Client: The target is a polymerase nucleotidyl transferase domain-containing protein from unclassified Thermoplasmatales. Its site mixes aromatic rings with charges of both signs. How can a 92-residue minibinder cover the rings while accommodating the charges?

Target sequence: MELIVKRAIRRKWVFENLQDHLRNIKAVALKLDESAKVFIFGSVAKSGYLLSSDIDILIVTDIAPEVVISSLWKEGFSDPFEFHVRNKQFAELYRKEYGLTEV

Starting binder: QREKSRREAIERIFKFLRKLAKKKGNILALEFIEEIEKNPIAGPYIADIIILFKLLGVSEEEFKRILSKVLKSKKYKYVYEELVEAWRFARQ

Consultant: All structures and binding effects here are computed, not measured. Mutations are always in the binder, and three-letter names mean target residues unless marked as the binder's.

Client: The first step is aspartate 48 to glutamate. The aspartate, in helix 3, salt-bridges Arg86 and hydrogen-bonds Tyr94. Does this cost any binding?

Consultant: No, it gains predicted binding and becomes the working design. Glutamate keeps both interactions, packs against Tyr94 and adds a hydrogen bond to His84. The extra methylene probably gives the carboxylate better reach.

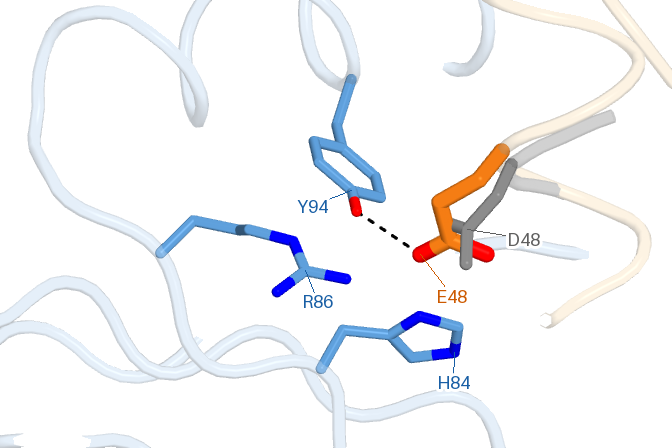
Aspartate 48 to glutamate beside His84, Arg86 and Tyr94, with the old side chain gray, the new one orange and target residues blue. Here and below, any dashes link polar atoms that lie close in one sampled model; the discussion ignores those that don't recur across predictions.

Client: Good or bad for binding: isoleucine 50 to valine, where helix 3 grazes Tyr98?

Consultant: Neither, as predicted, so isoleucine stays. Valine rests against Tyr98, suggesting either branched side chain fits.

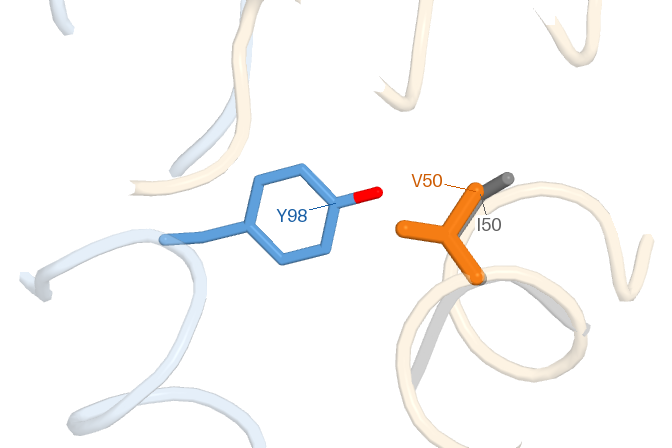
Isoleucine 50 to valine beside Tyr98.

Client: Now glutamate 35 to valine, tyrosine 45 to lysine, isoleucine 51 to tyrosine and lysine 54 to arginine. The originals respectively touch Phe90; graze Glu82 and Arg86; lie against Leu93, Tyr94, Glu97 and Tyr98; and meet Glu97. True or false: binding changes very little.

Consultant: False; predicted binding deteriorates sharply, and no reliable binding arrangement emerges. Tyrosine may be too bulky for position 51, but the cause isn't isolated.

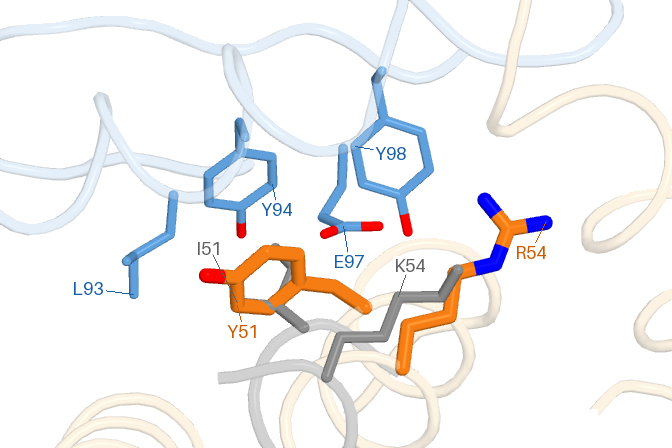
Isoleucine 51 to tyrosine and lysine 54 to arginine, with Leu93, Tyr94, Glu97 and Tyr98.

Client: Try isoleucine 41 to valine, isoleucine 51 to threonine, leucine 55 to arginine and phenylalanine 89 to alanine. Loop position 41 covers Glu66, Ile69 and Trp73, 51 sits amid Leu93 and the tyrosines, 55 brushes Leu93, and 89 has a backbone hydrogen bond with Lys46. Is binding gained or reduced?

Consultant: Greatly reduced, in the prediction. Valine retains only Trp73, threonine loses both tyrosines, and arginine approaches the likewise positive Lys96. Thinner packing and repulsion may both contribute.

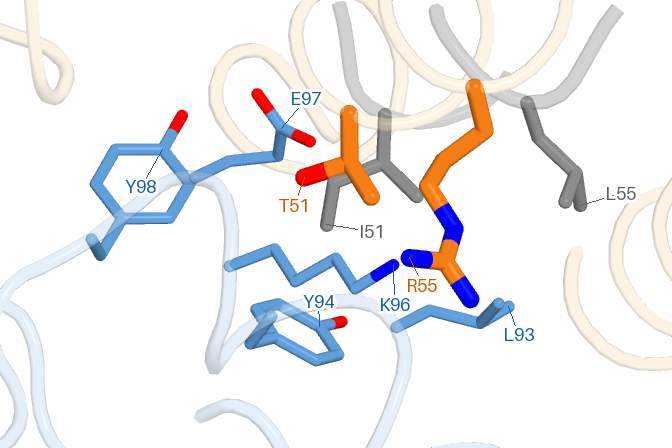
Isoleucine 51 to threonine and leucine 55 to arginine near Leu93, Tyr94, Lys96 and Tyr98.

Client: How do glutamate 31 to serine, isoleucine 41 to valine, glutamate 48 to tyrosine and lysine 54 to tyrosine look? The originals meet Phe90, the Trp73 patch, the Arg86 network and Glu97, respectively.

Consultant: Very poor; predicted binding falls steeply, with no dependable placement on the target. Removing the carboxylate that pairs with Arg86 is one plausible cause.

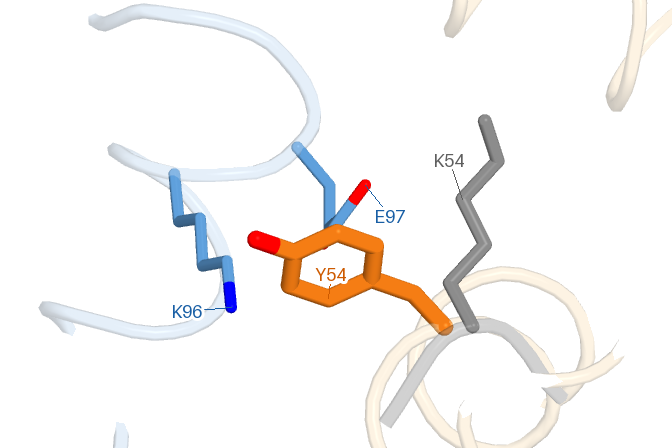
Lysine 54 to tyrosine near Lys96 and Glu97, overlaid on the earlier design's pose.

Client: Take glutamate 31 to isoleucine, asparagine 39 to glutamine, phenylalanine 89 to leucine and arginine 91 to tyrosine. Position 31 touches Phe90, 39 touches Pro65, and 89 bonds to Lys46. The arginine lies along Glu97 and Tyr98, bonding backbone to backbone with Glu97. An upgrade?

Consultant: No, a predicted downgrade. Glutamine gains hydrogen bonds to Arg86 and the Phe83 backbone, but tyrosine 91 makes no lasting contact, and the binder's Ile41 leaves Glu66 and Trp73. Those losses may outweigh the new bonds.

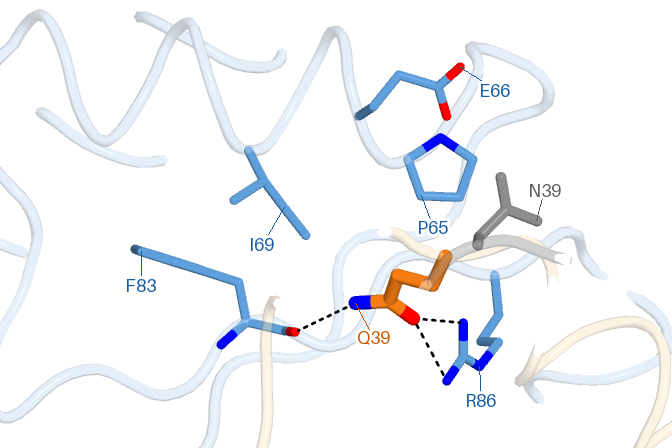
Asparagine 39 to glutamine among Pro65, Glu66, Ile69, Phe83 and Arg86.

Client: Next come glutamate 31 to arginine, alanine 47 to isoleucine, glutamate 48 to lysine and phenylalanine 89 to threonine. The originals contact Phe90; Phe41 and Tyr98; His84, Arg86 and Tyr94; and Lys46. Do these cost us anything?

Consultant: Yes, much predicted binding is lost. Isoleucine additionally reaches His84 and Tyr94, but lysine puts positive charge beside Arg86. Turning that salt bridge into repulsion is the likeliest explanation.

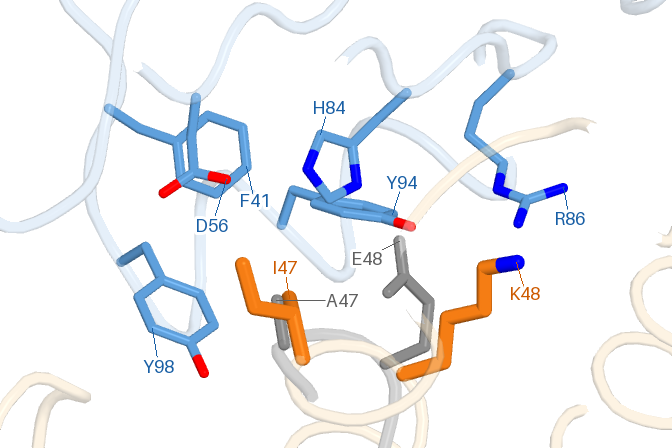
Alanine 47 to isoleucine and glutamate 48 to lysine near Phe41, His84, Arg86, Tyr94 and Tyr98.

Client: Good or bad: leucine 28 to alanine, phenylalanine 32 to isoleucine, tyrosine 45 to phenylalanine and leucine 55 to histidine? In helix 2, position 28 touches Phe90, while 32 spans Arg86, Phe90, Leu93 and Tyr94. Position 45 skims Glu82 and Arg86, and 55 skims Leu93.

Consultant: Bad, by prediction. Phenylalanine 45 settles against Glu82 and His84, but alanine loses contact and isoleucine keeps only Phe90. Helix 2 probably covers the hydrophobic surface less well.

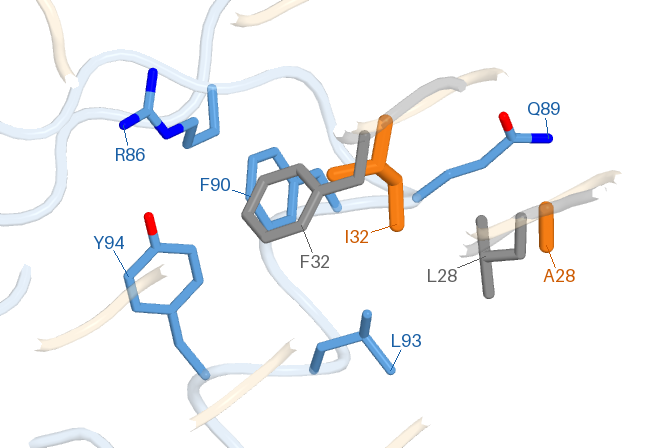
Phenylalanine 32 to isoleucine and leucine 28 to alanine, facing Arg86, Phe90, Leu93 and Tyr94.

Client: Consider lysine 54 to glutamine, leucine 55 to methionine, alanine 86 to glutamate and arginine 91 to lysine. Positions 54 and 91 meet Glu97, 91 also Tyr98, while 55 brushes Leu93 and 86 brushes Tyr98. True or false: binding barely changes.

Consultant: True, as modelled, so the working design stands. Glutamine and lysine keep Glu97, and methionine packs against Leu93. Glutamate hydrogen-bonds Tyr98 but nears the negative Asp56, effects that may cancel.

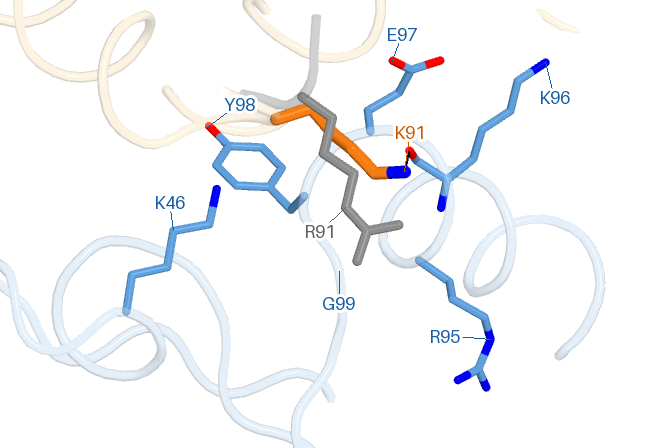
Arginine 91 to lysine beside Lys96, Glu97 and Tyr98.

Client: Is binding gained or reduced with isoleucine 51 to valine, leucine 55 to proline, alanine 86 to leucine and alanine 90 to valine? The isoleucine contacts Leu93, Tyr94, Glu97 and Tyr98, the leucine grazes Leu93, and both alanines border Tyr98.

Consultant: Predicted binding is heavily reduced. Valine 51 loses Glu97, as does the binder's Arg91, and the backbone bond to Lys46 disappears. Proline, lacking an amide hydrogen, may distort helix 3.

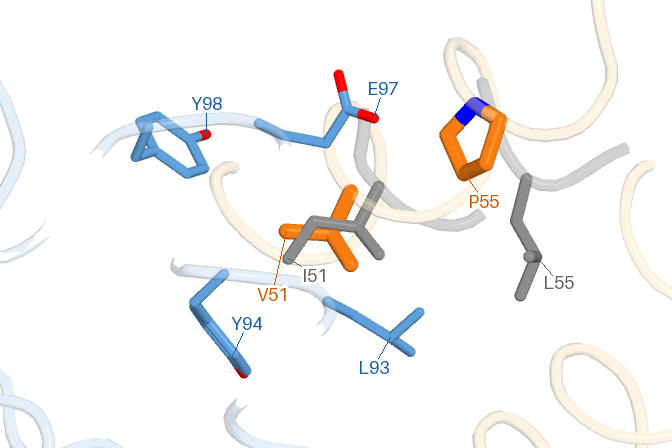
Isoleucine 51 to valine and leucine 55 to proline, with Leu93, Tyr94, Glu97 and Tyr98.

Client: How about asparagine 39 to histidine, isoleucine 46 to proline, alanine 86 to serine and alanine 90 to serine? The asparagine touches Pro65, the isoleucine has no stable target contact, and the alanines adjoin Tyr98.

Consultant: Promising: predicted binding improves, and this becomes the working design. Histidine keeps Pro65 and hydrogen-bonds Glu66, serine 86 hydrogen-bonds Tyr98, and serine 90 rests against it. Proline may suit the start of helix 3, where no amide hydrogen is needed. No single mutation can take the credit.

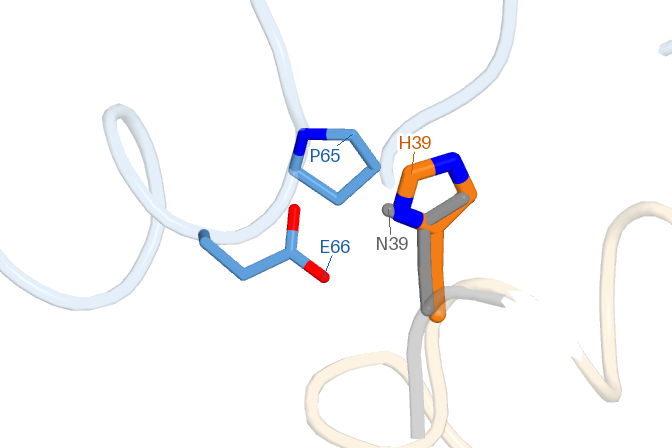
Asparagine 39 to histidine beside Pro65 and Glu66.

Client: Take glutamate 35 to aspartate, lysine 54 to leucine, phenylalanine 89 to leucine and serine 90 to isoleucine. The originals touch Phe90; salt-bridge Glu97; contact Gly42, Ser43 and Lys46; and touch Tyr98. Is that an upgrade?

Consultant: No, more of a predicted sidegrade, and it isn't kept. Aspartate gains a salt bridge with Arg86, perhaps offsetting the lost Glu97 bridge and leucine 89's sparse contact.

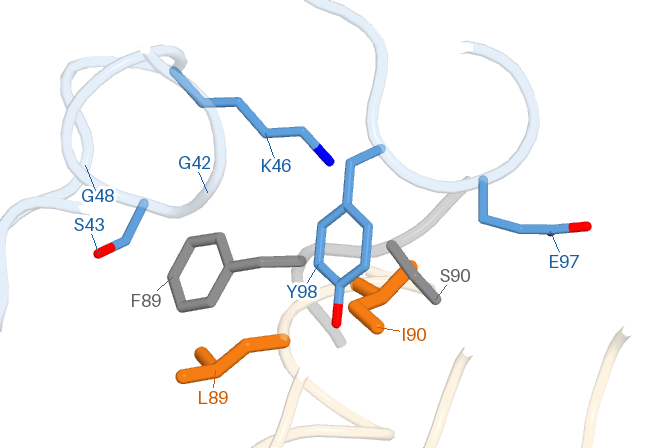
Phenylalanine 89 to leucine and serine 90 to isoleucine near Gly42, Ser43, Lys46 and Tyr98.

Client: Now isoleucine 41 to glutamate, leucine 67 to valine, serine 86 to alanine and arginine 91 to lysine. Position 41 covers Pro65, Glu66, Ile69 and Trp73, 67 has no regular contact, 86 bonds to Tyr98, and 91 meets Glu97 and Tyr98. Any cost?

Consultant: No cost; predicted binding holds, and the working design stays. Lysine preserves arginine's contacts, and alanine keeps a backbone bond to Tyr98. Glutamate retains only the like-charged Glu66; the contacts don't explain why that is tolerated.

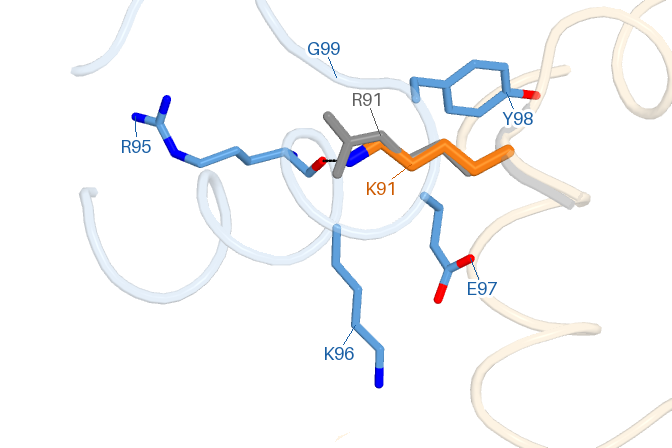
Arginine 91 to lysine near Arg95, Glu97 and Tyr98.

Client: Good or bad: isoleucine 50 to valine, now that the isoleucine packs against Tyr98?

Consultant: Neither, by prediction, so isoleucine remains. Valine keeps that contact, suggesting the extra carbon contributes little.

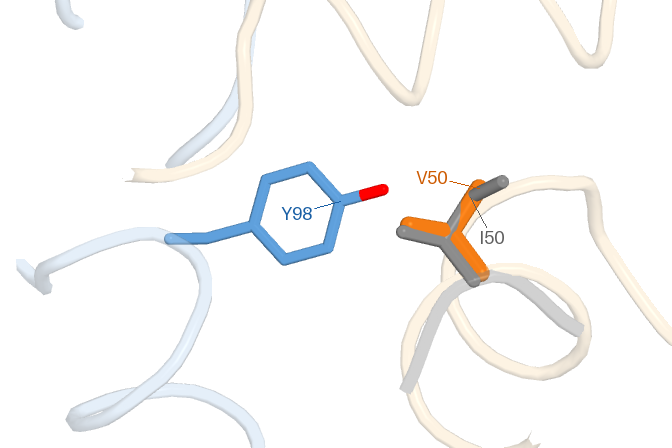
Isoleucine 50 to valine next to Tyr98.

Client: Try leucine 28 to isoleucine, phenylalanine 32 to methionine, glutamate 35 to glycine and serine 86 to threonine. The originals meet Leu93; Arg86, Phe90, Leu93 and Tyr94; Phe90; and Tyr98. True or false: binding changes little.

Consultant: False; predicted binding deteriorates. Methionine holds only Phe90, glycine loses contact, and isoleucine and threonine merely graze the target. The binder's Glu48 also loses its His84 bond. Removing the ring at 32 is again a suspect, though glycine may loosen the helix.

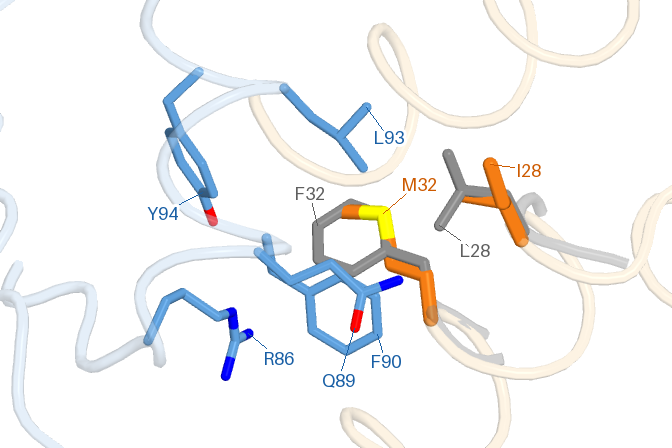
Phenylalanine 32 to methionine and leucine 28 to isoleucine near Arg86, Phe90, Leu93 and Tyr94.

Client: Is binding gained or reduced with leucine 28 to methionine, isoleucine 36 to valine, alanine 47 to leucine and serine 86 to alanine? Position 28 touches Leu93, 36 skims Arg86, 47 meets Phe41 and Tyr98, and 86 bonds to Tyr98.

Consultant: Neither; predicted binding is about the same, and these aren't adopted. Methionine adds Gln89 and Phe90, and leucine reaches Asp56 and gains a backbone bond to Tyr98. That may balance alanine 86 losing contact.

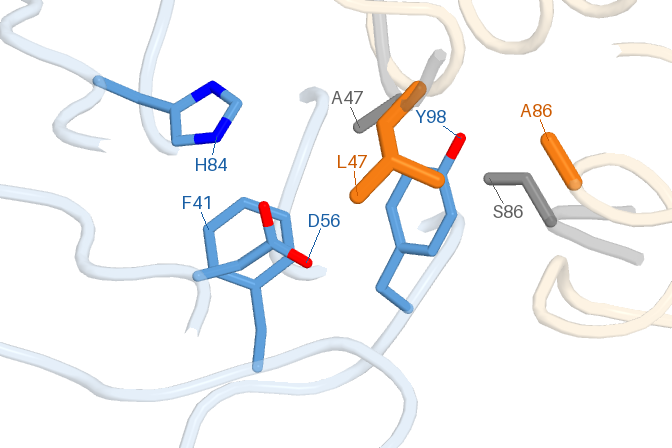
Alanine 47 to leucine and serine 86 to alanine near Phe41, Asp56, His84 and Tyr98.

Client: Which design comes out best overall?

Consultant: The one combining the binder's Glu48 with its His39, Pro46, Ser86 and Ser90. It is predicted to bind better than the start, with a confidently modelled interface.

Final binder: QREKSRREAIERIFKFLRKLAKKKGNILALEFIEEIEKHPIAGPYPAEIIILFKLLGVSEEEFKRILSKVLKSKKYKYVYEELVESWRFSRQ

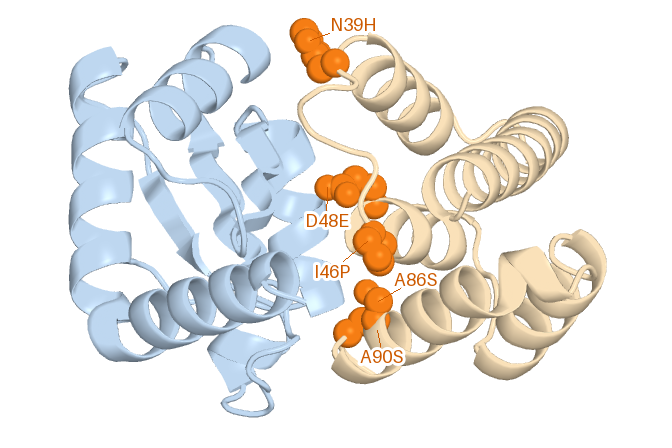
The whole final complex, target pale blue and binder pale orange, with side chains that differ from the start as orange spheres.

Client: So what does this target want?

Consultant: The predictions favor glutamate at binder position 48, reaching His84, Arg86 and Tyr94; that is the only gain traced to one mutation. They also favor phenylalanine at 32 and isoleucine at 51, covering the helix that carries Phe90, Leu93 and Tyr94. Every variant replacing either fares worse, though always alongside other mutations.

Around that center, they favor histidine 39, proline 46 and serines 86 and 90 as a group, although the hydroxyl at 86 appears dispensable. Position 50 accepts isoleucine or valine, 54 can do without its charge, and 91 accepts arginine or lysine. The predictions argue against positive charge facing Arg86 or Lys96, thinner packing from helix 2, and proline well inside helix 3.